The target is a translation elongation factor IF5A C-terminal domain-containing protein from unclassified Candidatus Hadarchaeia, possibly just one domain of it.

Target sequence: MAEAGSLRRGDVVLLEGEPFRIDSIQSVVISKHSHTKIKMDLTGIFSGTKKILSLSPHKTMEKVDIKRKHGQLIAKISEDVGQIMDMMDYTIYEAHVPKDLMERIGEGDELTYIEYGGRVKVLEARK

Starting nanobody (VHH), numbered sequentially along the chain: QVQLVESGGRLVQTGGSLRLSCAASGDTFSIKANGWFRQAPGKEREFVAAIIVSSGSTYYADSVAGRFTISRDNAKNTVALQMNSLKPEDTAIYYCAAATRDRGAWKYAYWGQGTQVTVSS

The two are predicted to dock like this:
């Protein structure tokens, strides 16, 4: 758990179980001074949902660390859905792959992706 | 549940060939992919090859690509690994594995006992 006042741009927090990346964060002094609020713009890492929060600096939030993983494209299911295999534990996922990226990669190519709670997003092709 | 039984491991000379076989029984309809893995003495288990049941697509570790071929006989529920141009570094216990659906993913949940392959120089 982390206080909102200790968070920084790029940190990932859970909002109702969904991971959101902090796109911007700033302290805002409220008129009649005495209280500072933390204003955050956030984007759902998997959903793309945008949120804006205004919180006490002392509000606790669940900060998570979502690590980049290395996988291999093993099948193209459709224009924007592929199967990937993790190169460390060989778990196979069905993942959304941006259409422009899918056009540039082939089966066997290595990919960078992220996973959280069964949700999987391919970020880029890597060799 | 799924049961996997490997066979075919033996001693073979460098440059030789060997075919491993894996028979699947039990709830075989749950199998989404088959894999071969290997573990050399003192090393971590490593991926060798995989085949996707629905598409027949195959994938290989770089160290074996072009030399090994995985195949599956859907009617018999058998998986094979044809190993050609064998090298001493291919010496390992070879494991057959089956991936089944676990929530949003296919995980290798079932493993055979392993079969020893030894490649002499």
């Amino acid at each position: 758990m982390a206080e909102a006042g200790s968070l920084r741009r790029g940190d990932v927090v859970l909002l109702e179980g969904e991971p959101f990346r902090i796109d911007s964060i700033q302290s805002v002094v409220i008129s009649k001074h005495s209280h500072t609020k933390i204003k955050m713009d956030l984007t759902g890492i998997f959903s793309g949902t945008k949120k804006i929060l205004s919180l006490s600096p002392h509000k606790t939030m669940e900060k998570v660390d979502i690590k980049r993983k290395h996988g291999q494209l093993i099948a193209k299911i459709s224009e924007d859905v592929g199967q990937i295999m993790d190169m460390m534990d060989y778990t196979i996922y069905e993942a959304h792959v941006p259409k422009d990226l899918m056009e540039r990669i082939g089966e066997g190519d290595e990919l960078t992706y992220i996973e959280y709670g069964g949700r999987v997003k391919v970020l880029e092709a890597r060799k | 549940q799924v049961q996997l039984v490997e066979s075919g491991g033996r001693l073979v000379q460098t440059g030789g060939s060997l075919r491993l076989s894996c028979a699947a029984s039990g709830d075989t309809f749950s199998i989404k992919a088959n894999g071969w893995f290997r573990q050399a003495p003192g090393k971590e288990r490593e991926f060798v090859a995989a085949i996707i049941v629905s598409s027949g697509s195959t994938y290989y570790a770089d160290s074996v690509a072009g030399r090994f071929t995985i195949s599956r006989d859907n009617a018999k529920n058998t998986v094979a690994l044809q190993m050609n141009s064998l090298k001493p570094e291919d010496t390992a216990i070879y494991y057959c594995a089956a991936a089944t659906r676990d929530r949003g993913a296919w995980k290798y949940a079932y493993w055979g006992q392993g079969t020893q392959v030894t490649v002499s120089s």

Every structure and outcome here reflects a computational prediction of the interface, and none is a laboratory measurement.

## Round 1: A33G

A33G, in the binder's CDR1, is predicted to bind worse than the starting design. The alanine only grazes the target's I92, and with glycine there is no reliable pose to inspect. So faint a contact hardly explains the loss, though glycine may make the backbone more flexible. A33 stays.

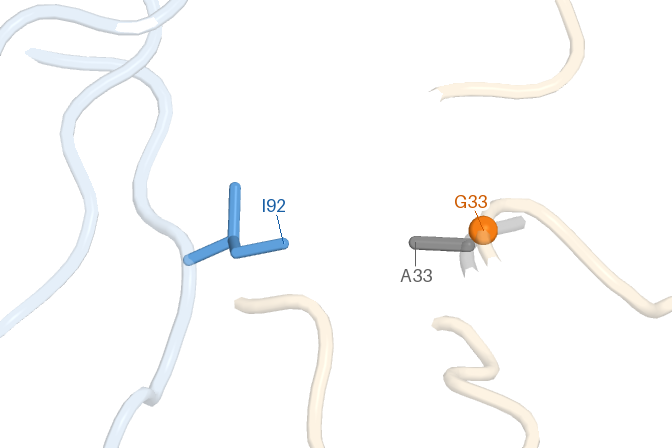
A33G beside the target's I92, with the old side chain in gray, the new one in orange and target residues in blue. Dashes in these pictures mark polar contacts in a single prediction; the text goes by what most predictions agree on, which may be fewer bonds.

## Round 2: W106L

The predicted effect of W106L, in CDR3, is positive. The tryptophan lies against the target's Q83 and I92, and its backbone hydrogen-bonds to that of I92, which sits in a strand. Leucine keeps that bond and the packing on I92 but gives up Q83, while the binder's I52 loses contact with the target's I74. The contacts alone don't account for the gain; perhaps the indole is an awkward fit here. W106L is carried forward.

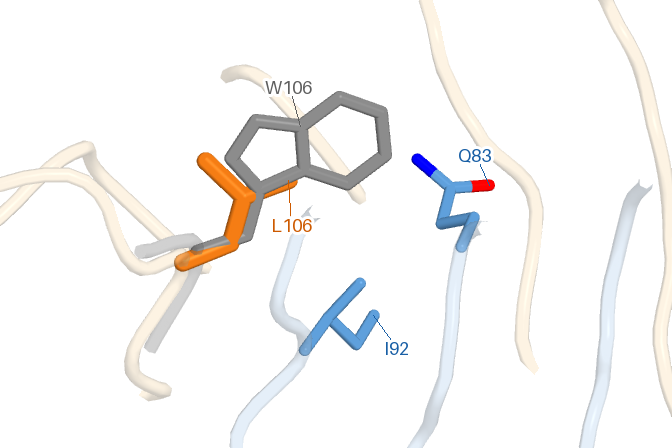
W106L with the target's Q83 and I92.

## Round 3: S57I

S57I, in CDR2, is predicted to bind about as well as the best design so far. Serine has no consistent contact with the target, whereas isoleucine settles against the target's A75. An alanine offers little surface to bury, which may be why the new contact brings no benefit. We keep serine.

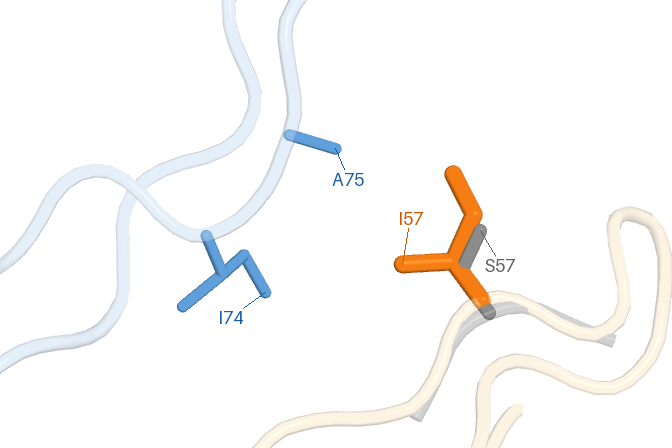
S57I with the target's I74 and A75.

## Round 4: Y59L

With Y59L, also in CDR2, the nanobody is predicted to bind far better. Tyrosine rests on the target's I74 alone, while leucine reaches Q72 and M85 as well. A compact, branched hydrocarbon probably nestles among these side chains more closely than a flat ring can.

Elsewhere, the binder's I52 regains its contact with I74, suggesting that CDR2 as a whole sits more snugly. The framework's D62 also comes close to the target's E110, a pairing of negative charges that should be unfavorable but doesn't cancel the gain. The best design so far now carries Y59L+W106L.

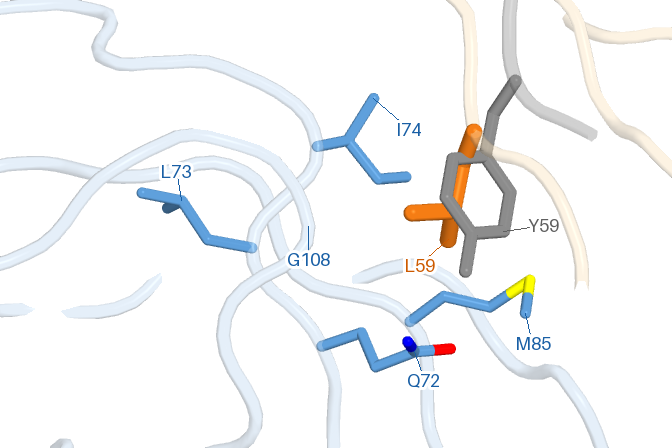
Y59L among the target's Q72, L73, I74, M85 and G108.

## Round 5: I52F

For I52F, in CDR2, the predicted effect is negative. In the best design so far, this isoleucine lies against the target's I74 and Q83. Phenylalanine holds on to I74 but trades Q83 for I92, and the binder's Y108 also gains contact with I92. The added hydrophobic contact doesn't pay off, possibly because the larger ring disturbs the fit around it. I52 is retained.

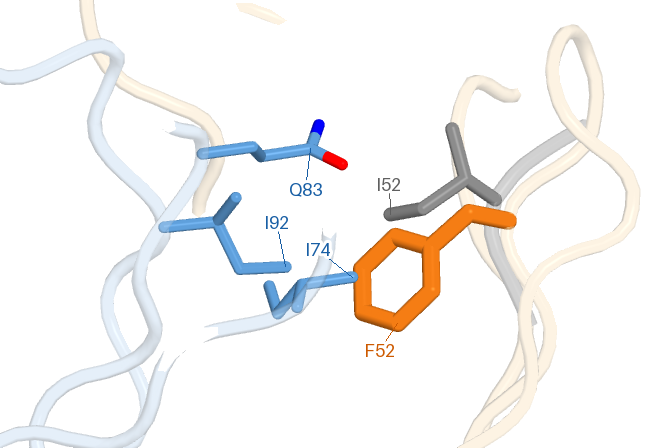
I52F with the target's I74, Q83 and I92.

## Round 6: L59N

L59N is predicted to bind worse. Asparagine still touches the target's I74 but loses leucine's contacts with Q72 and M85. The two side chains are similar in size and branching, so polarity is the likely cause: an amide is costly to strip of water and a poor partner for isoleucine and methionine. Leucine stays.

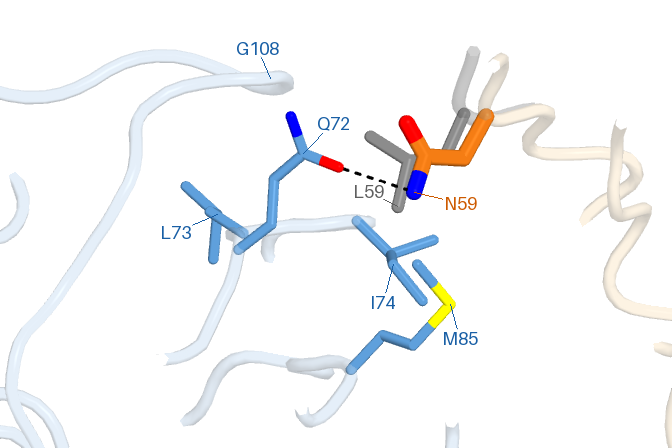
L59N among the target's Q72, L73, I74, M85 and G108.

## Round 7: K107V

K107V, in CDR3, leaves predicted binding essentially unchanged. Lysine lies along the target's T91, which the shorter valine only brushes. Neither that packing nor the positive charge seems to contribute much, although valine's preference for extended backbones could be offsetting a small loss. Lysine remains.

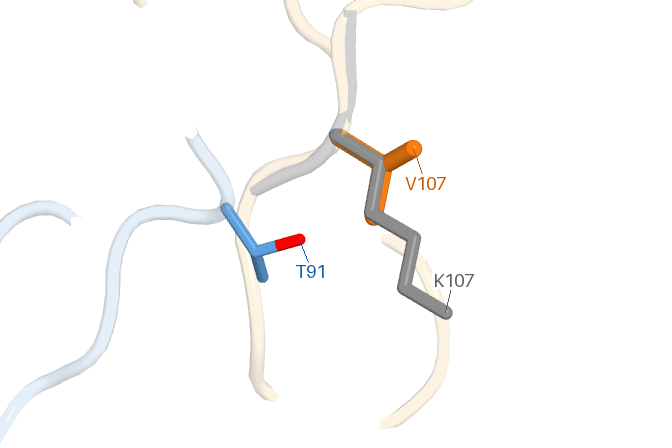
K107V next to the target's T91.

## Round 8: Y108E

The predicted effect of Y108E, in CDR3, is strongly negative. The binder's tyrosine packs against the target's Y90, as do the framework residues F37 and F47, forming an aromatic cluster. With glutamate, the complex can no longer be placed with confidence. Removing a ring and putting a charge beside that cluster plausibly undermines it, and Y108 is kept.

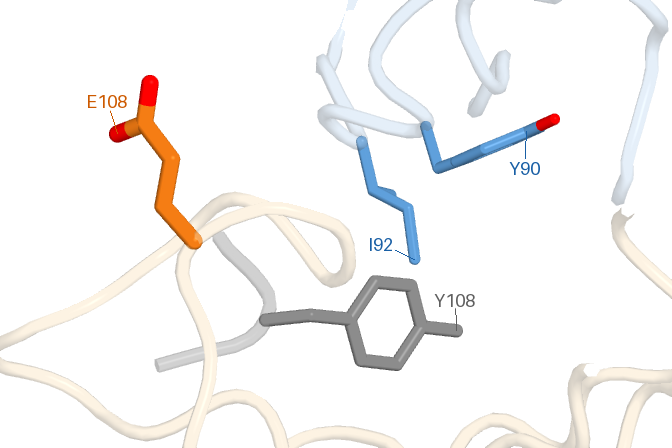
Y108E, overlaid on the earlier design's pose, with the target's Y90 and I92.

## Round 9: L106F

Predicted binding holds steady with L106F. Like leucine, phenylalanine packs against the target's I92 and preserves the backbone hydrogen bond to it. An aromatic ring is therefore acceptable here, and whatever holds tryptophan back is more likely its greater bulk or particular shape. With nothing gained, leucine stays.

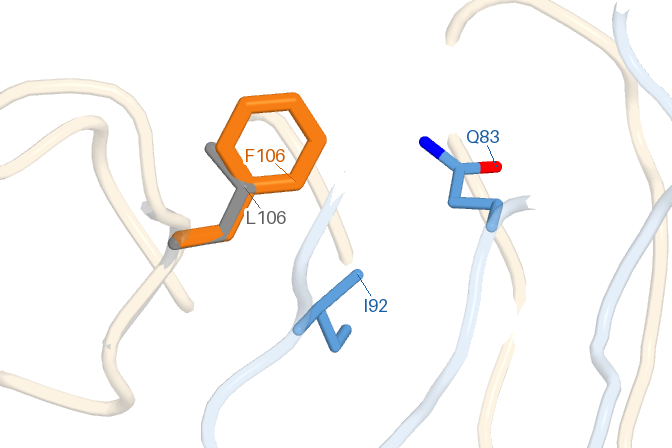
L106F with the target's Q83 and I92.

## Round 10: S57L

S57L is predicted to bind far worse. In the best design so far, serine now skims the target's I74 and A75; leucine skims only A75. That small difference doesn't explain so large a drop. Nor can hydrophobicity alone be blamed, since isoleucine was tolerated in round 3, albeit before Y59L was introduced. Serine is retained.

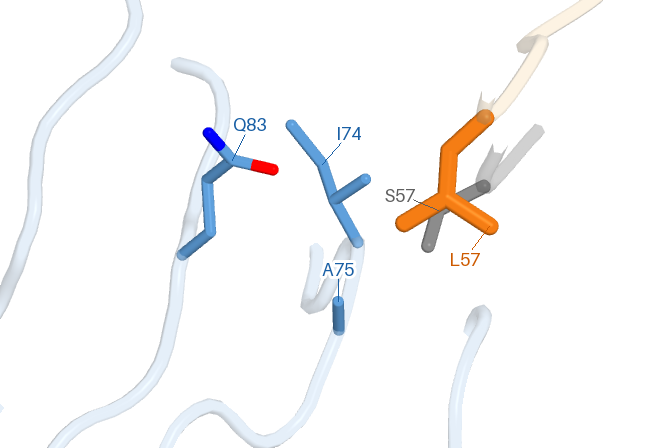
S57L with the target's I74, A75 and Q83.

## Round 11: K107T

With K107T, the predicted effect is neutral. Threonine, like valine, makes only glancing contact with the target's T91, where lysine packs more fully. Charged, nonpolar and small polar residues all fare alike, which suggests that this side chain matters little to the interface. K107 stays in place.

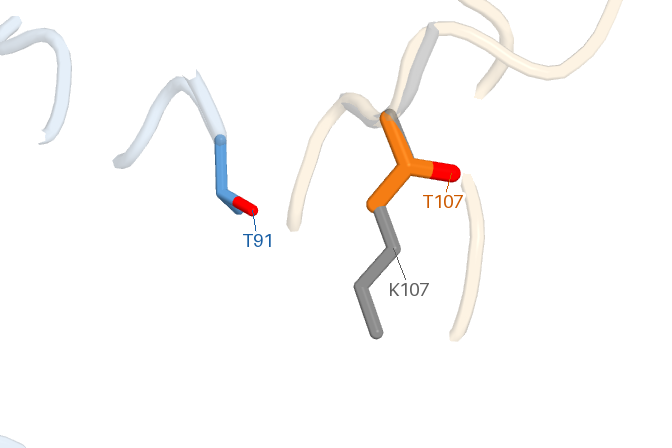
K107T next to the target's T91.

## Round 12: Y108R

Y108R is predicted to bind far worse. Tyrosine's packing on the target's Y90 gives way to a complex with no dependable pose. Arginine can stack on aromatic rings, yet it does no evident good here. Since either sign of charge causes a large loss, the site probably needs the tyrosine's ring or its uncharged bulk. Y108 remains.

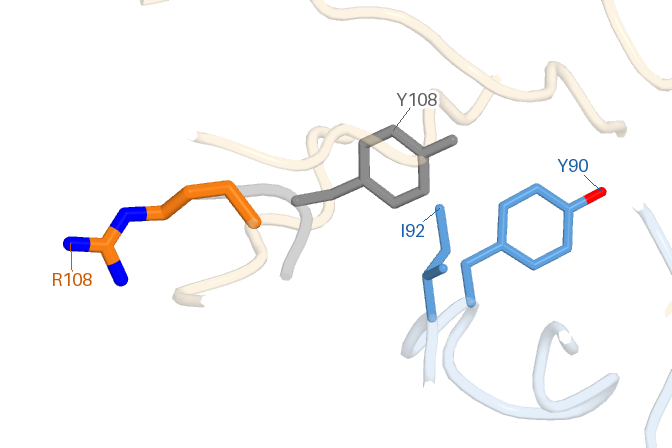
Y108R with the target's Y90 and I92.

## Round 13: L106R

For L106R, the predicted effect is sharply negative. Leucine provides packing and a backbone hydrogen bond to the target's I92, whereas the arginine variant finds no convincing pose. Any of these residues could in principle make that backbone bond, so the side chain is the likely problem. Leucine, phenylalanine and even tryptophan offer I92 a nonpolar face, while arginine brings a charge that prefers water. Leucine is kept.

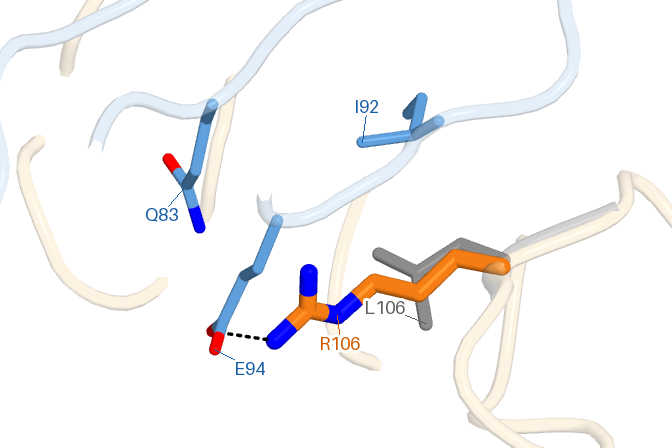
L106R with the target's Q83, I92 and E94.

## Round 14: T58V

T58V, in CDR2, makes no appreciable difference to predicted binding. Threonine and valine both lie at the very fringe of the target's I74. The mutation swaps a hydroxyl for a methyl while preserving shape, and the side chain is probably too far from the target for that to matter. Threonine stays.

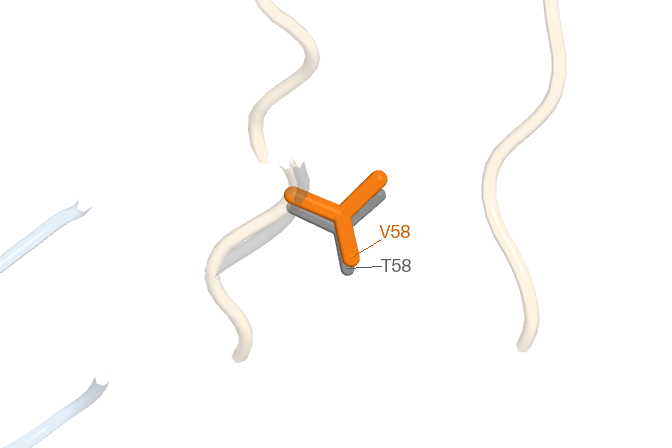
L-threonine replaced by valine in T58V, with no target residue near enough to be drawn.

## Round 15: L59I

L59I is predicted to bind on a par with the best design so far. Isoleucine meets the same target residues as leucine, namely Q72, I74 and M85. The patch appears to care more about having a compact hydrocarbon than about where it branches. Leucine is retained.

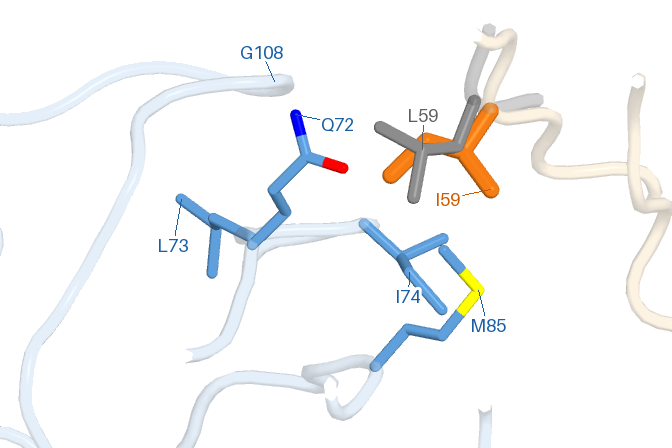
L59I among the target's Q72, L73, I74, M85 and G108.

## Round 16: S57Y

With S57Y, the nanobody is predicted to bind far worse. Tyrosine packs against the target's A75, in place of serine's light touch on I74 and A75, and the binder's D62 is no longer close to the target's E110. Both changes might look helpful, so the contacts don't explain the result. With Y59L present, leucine and tyrosine both do badly here, hinting that larger side chains disturb how CDR2 sits. S57 is kept.

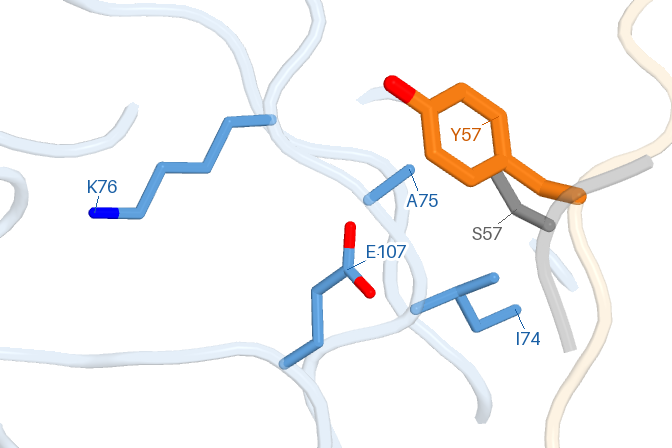
S57Y with the target's I74, A75, K76 and E107.

## Round 17: L59V

The predicted effect of L59V is negligible. Although a carbon shorter than leucine, valine still reaches the target's Q72, I74 and M85. All the branched aliphatic residues tried here cover this patch, while tyrosine and asparagine contact only I74 and fare worse. Leucine remains.

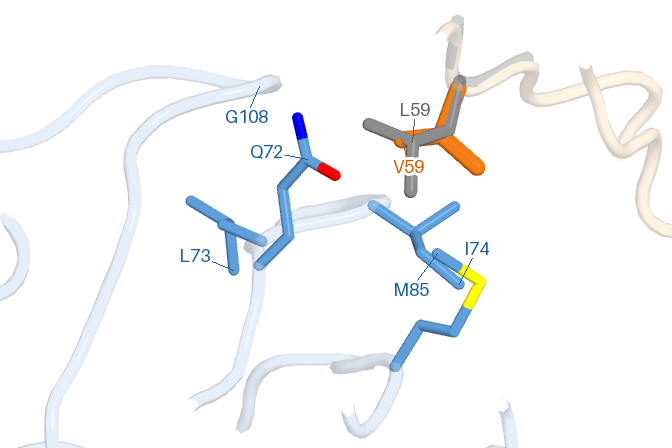
L59V among the target's Q72, L73, I74, M85 and G108.

## The best design and what the target favors

The overall best design is Y59L+W106L, which has a confidently modelled interface and is predicted to bind far better than the starting nanobody.

Final sequence: QVQLVESGGRLVQTGGSLRLSCAASGDTFSIKANGWFRQAPGKEREFVAAIIVSSGSTLYADSVAGRFTISRDNAKNTVALQMNSLKPEDTAIYYCAAATRDRGALKYAYWGQGTQVTVSS

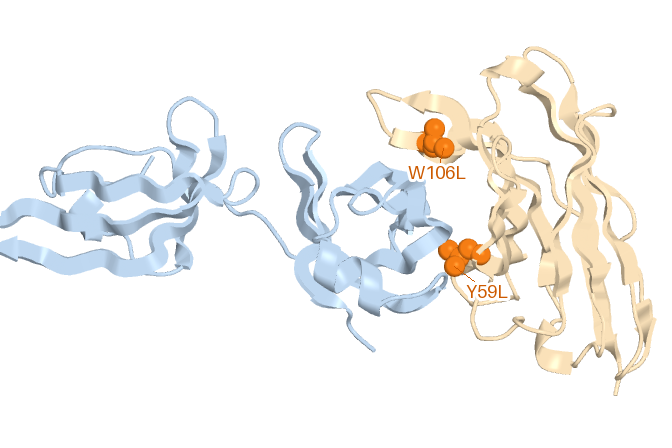
The whole final complex, with the target in pale blue, the binder in pale orange and the side chains changed by Y59L and W106L as orange spheres.

The predictions favor a binder that covers the target's strands with well-fitted, mostly nonpolar side chains. On the CDR2 side, position 59 does best with leucine, isoleucine or valine against the target's Q72, I74 and M85, and less well with tyrosine or asparagine. At position 52, isoleucine is preferred to phenylalanine for covering I74 and Q83.

In CDR3, position 106 favors leucine or phenylalanine against the target's I92, together with the backbone hydrogen bond. Tryptophan is less suitable, and arginine should be avoided. Position 108 favors keeping tyrosine against the target's Y90, with charges of either sign strongly disfavored. The binder's F37 and F47 also pack on Y90, F47 reaches M85, and A105 rests on Y93, but none of these was varied. The like-charge pairing of the binder's D62 with the target's E110 also remains untested by mutation.

Positions 58 and 107 tolerate the substitutions tried, without gaining from them. A light contact is no guarantee of tolerance, however: the predictions favor alanine over glycine at 33, and serine over leucine or tyrosine at 57. Around CDR2, extra bulk brings no predicted benefit even when it adds contact, and the clearest gain comes from a smaller hydrophobic side chain that appears to fit the surface better.